# An antibody Fv against the helix-turn-helix protein of Roseivirga

A tryptophan on a helix, flanked by an arginine and a lysine, is the landmark of this site on a helix-turn-helix domain-containing protein from Roseivirga. The binder is an antibody Fv. All structures and binding effects described here are computed, and none has been measured.

Target sequence, which may be one domain of the protein: MSKHNSNLNLQIIPEEQFNSRIDKIEGTLSELLEFVKHINKASVIPNMLTSDQVMEALNIKRWKFDQLIADGELEYIRKGRKIYVPEASIKQYFGIK

Starting heavy (VH) and light (VL) chains: VH: QVQLVQSGAEVKKPGSSVKVSCKASGGSLLSVFISWVRQAPGQGLEWMGWILVVTGTTNYAQKFQGRVIITADESSNTAYMELNSLKSEDTAVYYCAKNAQPIYTRGRKDYIRAFDIWGQGTMVTVSS VL: DIVLTQTPLSLPVSLGDQASISCRSSQSLLDSEGITWLHWYLQKPGQSPKLLIYKVSNRFSGVPDRFSGSGSGTDFTLKISRVEAEDLGVYFCSQVDETGAVTFGAGTKLELK

Numbering is sequential along each chain. Binder residues are marked heavy or light, and all others belong to the target. The site follows the helix from Trp63 through Asp66, Gln67 and Ala70 to Asp71, then continues to Glu73 and Tyr76 in a loop and Arg78 in a strand. Each variant is made from, and compared with, the baseline, meaning the best design so far.

## Light CDR1 and heavy CDR2

Light leucine 30 to phenylalanine is predicted to be tolerated, performing about as well as the baseline. Neither side chain makes a lasting contact with the target, so the aromatic ring seems to have nothing to add. Leucine stays.

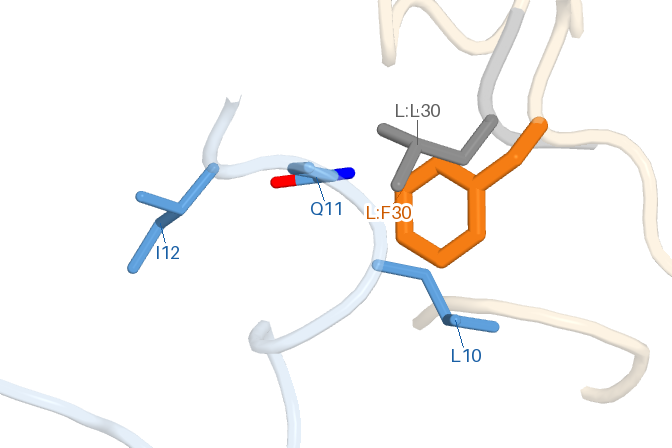
Light leucine 30 to phenylalanine with target Leu10, Gln11 and Ile12, showing the old side chain in gray, the new one in orange and target residues in blue. Each close-up shows one of several predicted models, with close polar atoms joined by dashes; the discussion ignores those that don't recur across predictions.

Heavy valine 54 to phenylalanine, in CDR2, is predicted to be severely damaging. The valine rests against Tyr76 and Arg78, whereas the variant cannot be placed on the target with confidence. A space that suits a small branched side chain may be too tight for a ring.

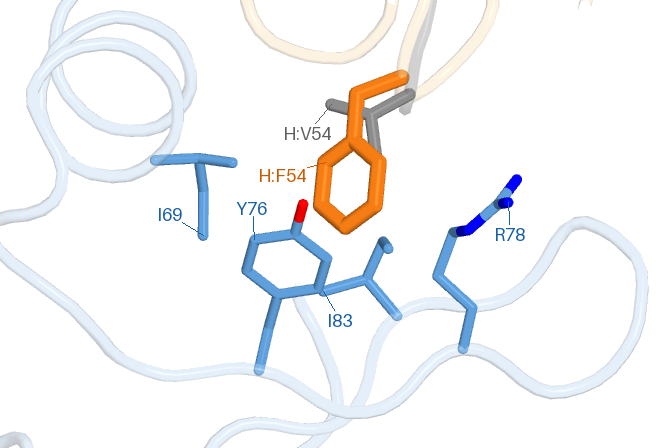
Heavy valine 54 to phenylalanine, with the variant laid onto the earlier pose beside Ile69, Tyr76, Arg78 and Ile83.

For light leucine 30 to isoleucine, the predicted effect is neutral. Like leucine and phenylalanine, isoleucine finds no steady partner, which suggests that this position contributes little to the interface. The baseline is unchanged.

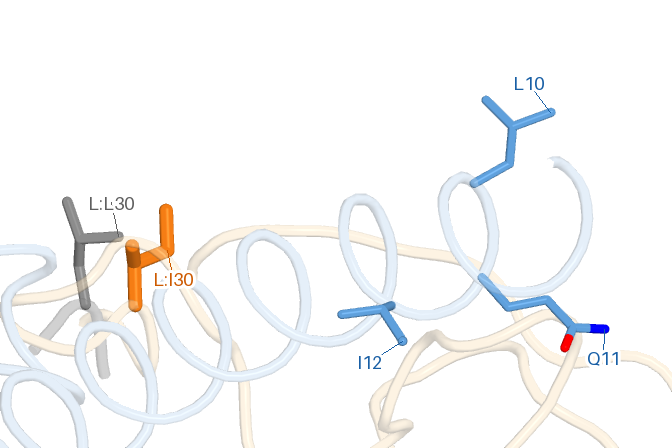
Light leucine 30 to isoleucine, with target Leu10, Gln11 and Ile12.

Light serine 32 to histidine, in the same loop, is also predicted to be tolerated without benefit. Histidine offers more surface and different hydrogen-bonding options, but it engages the target no more than serine does and is not retained.

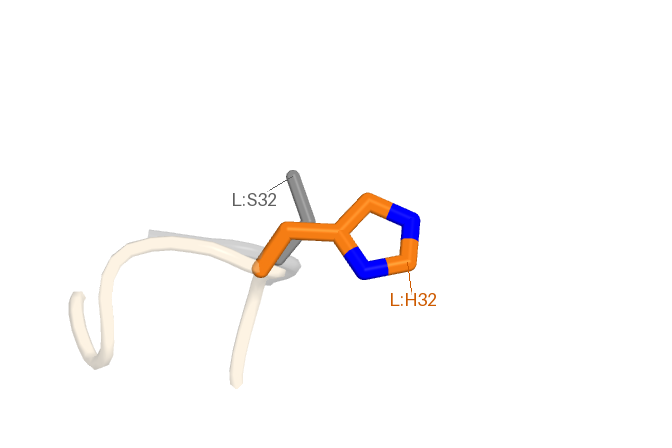
Light serine 32 to histidine, with the old binder laid onto the new pose and no target residue near enough to draw.

Mutating heavy leucine 52 to phenylalanine is predicted to make little difference. The ring preserves the leucine's packing against Asp66 and Ala70 and extends it to Ile69. Meanwhile, heavy Thr57 stops packing against Asp66, and heavy Lys109 against Glu73. The gain and losses plausibly cancel, and leucine stays.

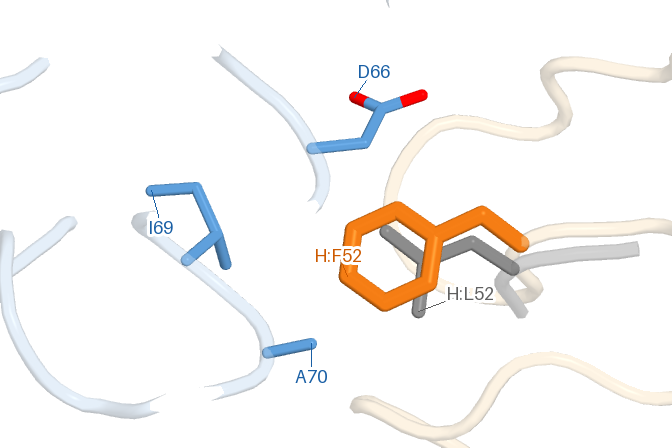
Heavy leucine 52 to phenylalanine, with target Asp66, Ile69 and Ala70.

## The CDR3 loops and heavy CDR1

Heavy proline 102 to serine, in CDR3, is predicted to be tolerated, with no advantage. The proline's contact with Asp71 disappears, as does the packing of heavy Lys109 against Glu73. Neither that contact nor the proline's rigidity appears essential, but serine supplies nothing in return and is not adopted.

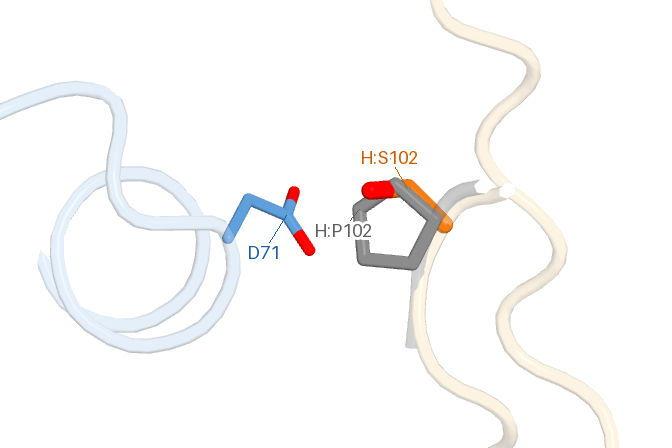
Heavy proline 102 to serine, with target Asp71.

The prediction for light glycine 100 to threonine, in light CDR3, is damaging. The glycine only grazes Trp63, and with threonine there is no reliable model of the complex. A side chain may crowd the tryptophan, or the loop may need a backbone shape that glycine adopts most easily.

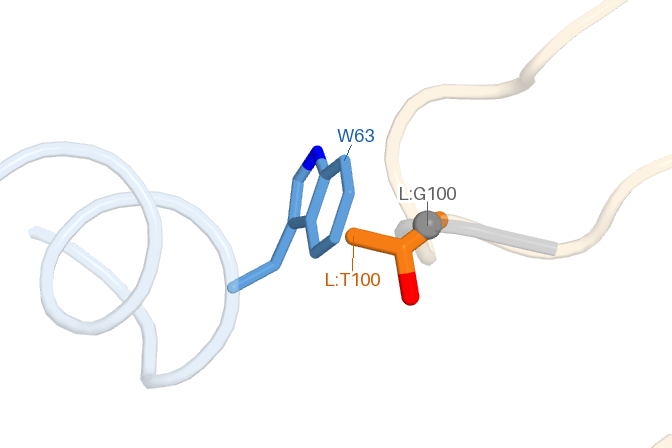
Light glycine 100 to threonine, with the variant laid onto the earlier pose beside Trp63.

Heavy phenylalanine 33 to valine, in CDR1, is predicted to be highly damaging. The phenylalanine lies along the helix, touching Trp63, Asp66, Gln67 and Ala70, and its replacement leaves the binding mode uncertain. Valine is probably too short to cover this central stretch.

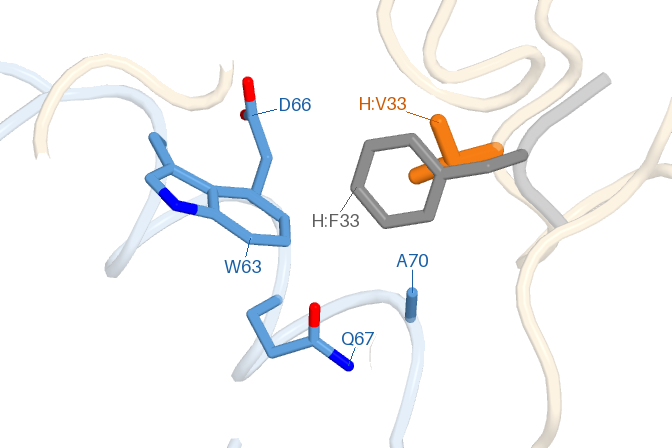
Heavy phenylalanine 33 to valine, with target Trp63, Asp66, Gln67 and Ala70.

Replacing heavy serine 31 with tryptophan is predicted to be severely damaging too. Serine forms a hydrogen bond with Tyr76, while the variant yields no trustworthy pose. The bulky indole may not fit where the small hydroxyl does. The starting design remains the baseline.

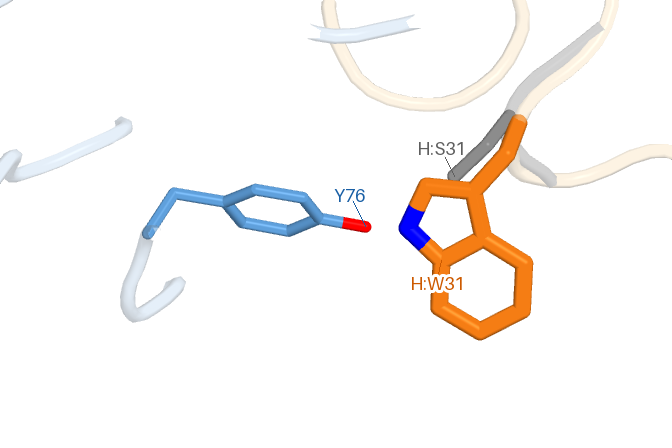
Heavy serine 31 to tryptophan, with the variant laid onto the earlier pose beside Tyr76.

## The helix from Trp63 to Asp71

Heavy arginine 113 to tyrosine, in CDR3, is predicted to be advantageous and becomes the baseline. The arginine packs against Gln67 and hydrogen-bonds to it, but also brings a positive charge close to Lys64. Tyrosine keeps the packing and forms its hydrogen bond with Asp71 instead. Elsewhere, heavy Val54 and heavy Thr55 gain contact with Ile69, while heavy Pro102 loses contact with Asp71. The benefit probably comes from relieving repulsion with a side chain that is still long and able to donate a hydrogen bond.

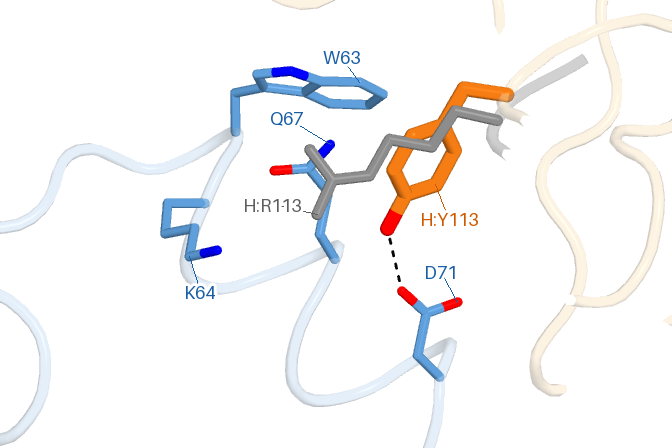
Heavy arginine 113 to tyrosine, with target Trp63, Lys64, Gln67 and Asp71.

Heavy asparagine 99 to methionine, at the base of CDR3, is predicted to be strongly advantageous and is carried forward. Asparagine has no stable target contact, whereas methionine reaches Trp63. A flexible, nonpolar side chain is well suited to an indole ring and may help seat the whole interface. Consistent with this, heavy Val54 gains a backbone hydrogen bond to Arg78, heavy Pro102 returns to Asp71, and heavy Tyr113 adds a hydrogen bond to Gln67.

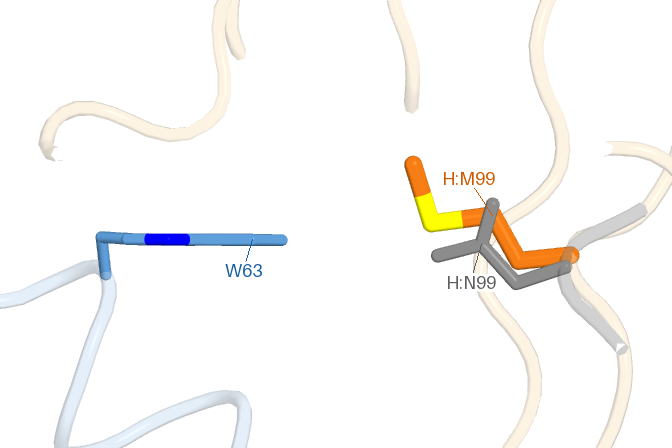
Heavy asparagine 99 to methionine, with target Trp63.

On this baseline, light glycine 100 to phenylalanine is predicted to be very damaging. The glycine's marginal contact with Trp63 gives way to a complex that cannot be modelled confidently. Together with the threonine variant, this suggests that the position has little room for a side chain, even one that could in principle stack on tryptophan.

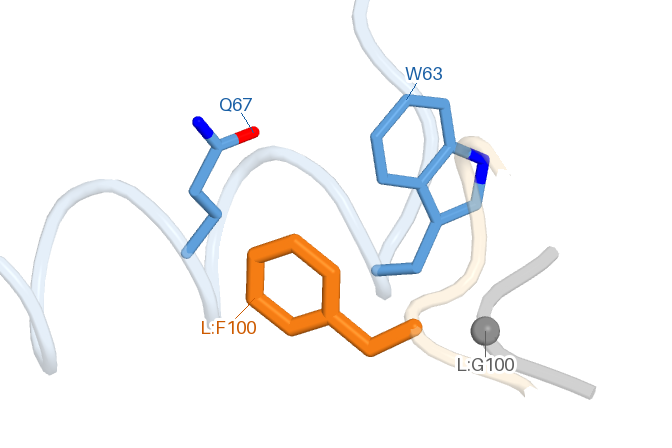
Light glycine 100 to phenylalanine, with target Trp63 and Gln67.

Heavy phenylalanine 33 to tyrosine adds only a hydroxyl, yet is predicted to be severely damaging. The phenylalanine's fit against Trp63, Asp66, Gln67 and Ala70 is replaced by no dependable pose. The hydroxyl may clash or be buried without a partner. Since valine also fares badly, this position appears to need both the size and the nonpolar edge of phenylalanine.

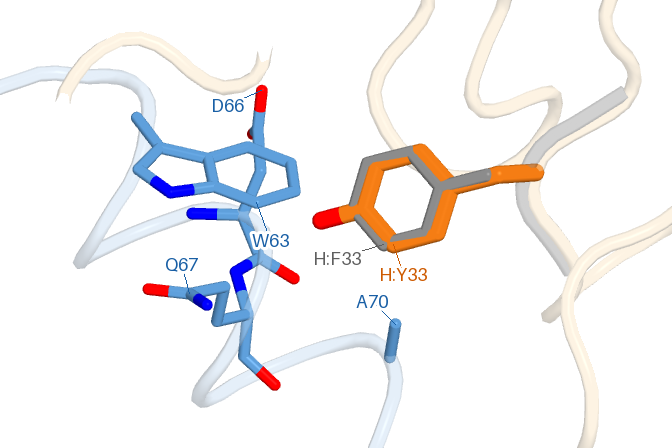
Heavy phenylalanine 33 to tyrosine, with the variant laid onto the earlier pose beside Trp63, Asp66, Gln67 and Ala70.

## The acidic patch and the flanks of Trp63

Changing heavy tyrosine 111 to isoleucine, in CDR3, is predicted to be damaging. Isoleucine still packs against Asp71 but cannot reproduce the tyrosine's hydrogen bond to Glu73, and heavy Tyr113 loses its bond to Gln67. The acidic patch seems to prefer a hydrogen-bond donor here, so tyrosine stays.

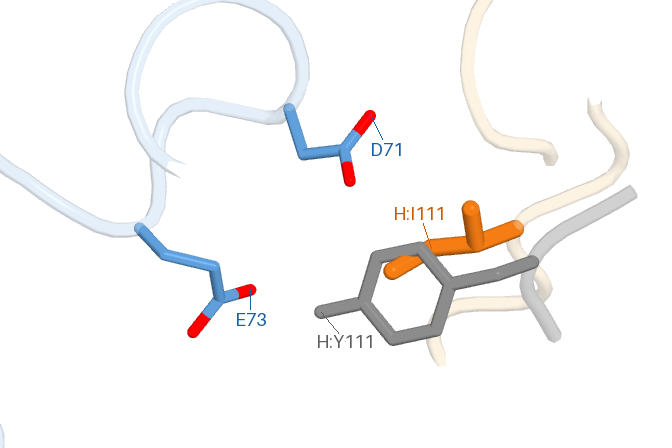
Heavy tyrosine 111 to isoleucine, with target Asp71 and Glu73.

Heavy tyrosine 113 to isoleucine is likewise predicted to be damaging. The tyrosine's packing and hydrogen bonds with Gln67 and Asp71 are exchanged for packing against Trp63. Heavy Lys109 gains contact with Glu73, but heavy Val54 loses its backbone bond to Arg78. Because isoleucine is also uncharged, the tyrosine's value likely goes beyond avoiding repulsion from Lys64 and includes its reach and hydroxyl.

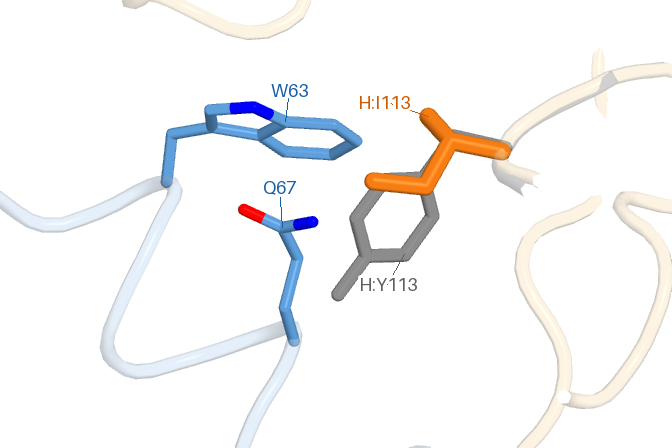
Heavy tyrosine 113 to isoleucine, with the old binder laid onto the new pose beside Trp63 and Gln67.

Light threonine 99 to aspartate, in CDR3, is predicted to be tolerated but no better than the baseline. The threonine merely brushes Trp63, while aspartate forms a salt bridge with Lys61. Such a pair may gain little because both charges must give up favorable contact with water. The mutation is not kept.

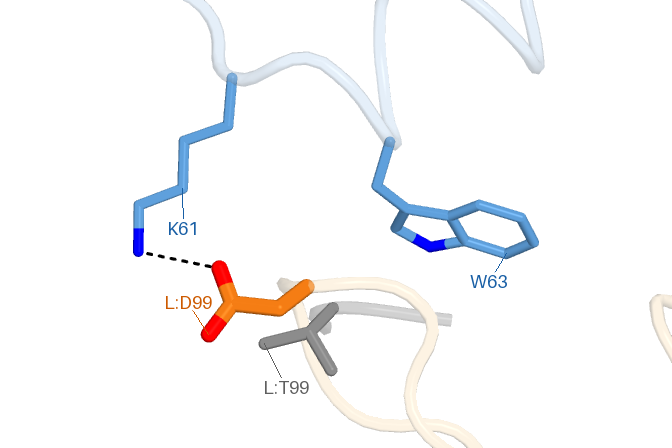
Light threonine 99 to aspartate, with target Lys61 and Trp63.

An advantageous effect is predicted for heavy proline 102 to leucine, which enters the baseline. Proline only packs against Asp71, whereas leucine packs against both Asp71 and Glu73 and makes a backbone hydrogen bond to Asp71. Heavy Ser31 also gains contact with Ala70. In exchange, heavy Lys109 loses its bond to the Asp71 backbone, heavy Tyr111 its packing against Asp71, and heavy Tyr113 its bond to Gln67. Serine also frees the backbone NH that proline lacks, yet brings no gain, so the larger nonpolar side chain probably matters.

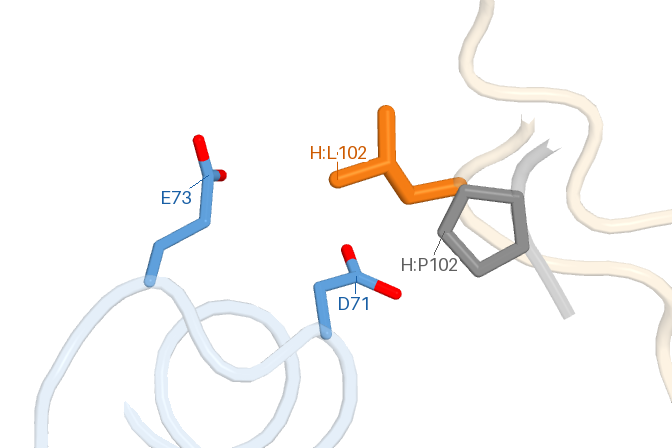
Heavy proline 102 to leucine, with target Asp71 and Glu73.

Heavy threonine 57 to serine, in CDR2, is predicted to be neutral. Removing the methyl group gives up packing against Arg62 and Asp66, but the hydroxyl keeps its hydrogen bond to Asp66 and adds one to Arg62. The trade appears even, and threonine stays.

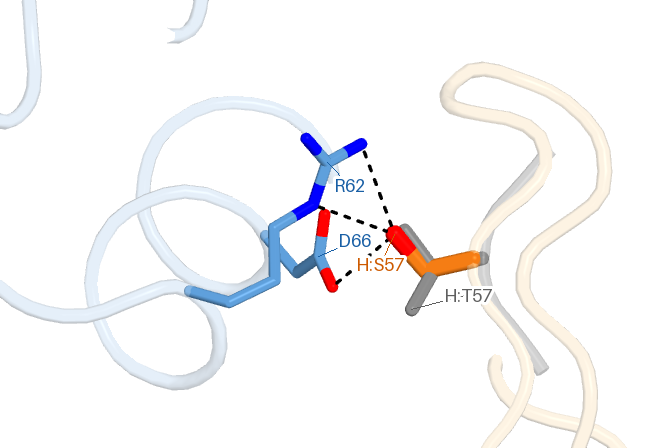
Heavy threonine 57 to serine, with target Arg62 and Asp66.

## The resulting interface

The best design carries three heavy-chain mutations, all in CDR3: arginine 113 to tyrosine, asparagine 99 to methionine and proline 102 to leucine. It is predicted to be far better than the start, and its interface is modelled with confidence.

Final sequences: VH: QVQLVQSGAEVKKPGSSVKVSCKASGGSLLSVFISWVRQAPGQGLEWMGWILVVTGTTNYAQKFQGRVIITADESSNTAYMELNSLKSEDTAVYYCAKMAQLIYTRGRKDYIYAFDIWGQGTMVTVSS VL: DIVLTQTPLSLPVSLGDQASISCRSSQSLLDSEGITWLHWYLQKPGQSPKLLIYKVSNRFSGVPDRFSGSGSGTDFTLKISRVEAEDLGVYFCSQVDETGAVTFGAGTKLELK

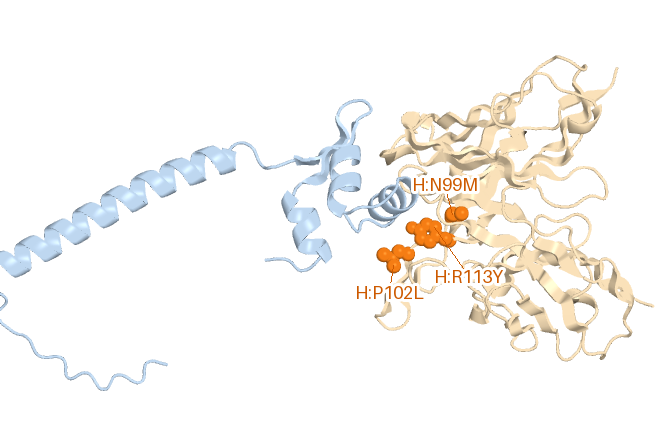
The whole final complex, with the target in pale blue, the binder in pale orange and side chains that differ from the start as orange spheres.

## What the target wants from a binder

The predictions favor nonpolar packing around Trp63 and along its helix. Heavy Phe33 is central, supported by heavy Trp50 and light Val96 at Trp63 and by heavy Leu52 at Asp66 and Ala70. Methionine is strongly favored over asparagine at heavy 99, although its contact with Trp63 does not persist in the final model, so the reason is not fully settled.

At Asp71 and Glu73, the models favor hydrogen-bond donors combined with packing surface: tyrosines at heavy 111 and 113 and leucine at heavy 102, alongside heavy Gln101 and heavy Lys109. Asp66 is met by the small hydroxyl side chains of heavy Thr55 and heavy Thr57, with serine serving equally at heavy 57. Light Glu33 pairs with Lys64 and heavy Glu74 with Arg78, though neither is tested by mutation.

The predictions argue against large aromatics at heavy 31 and 54, added side chains at light Gly100, valine or tyrosine in place of heavy Phe33, and isoleucine in place of either heavy CDR3 tyrosine tested. A positive charge beside Lys64 is probably best avoided too. The substitutions tried at light 30 and 32, and an extra salt bridge to Lys61, offer no predicted gain.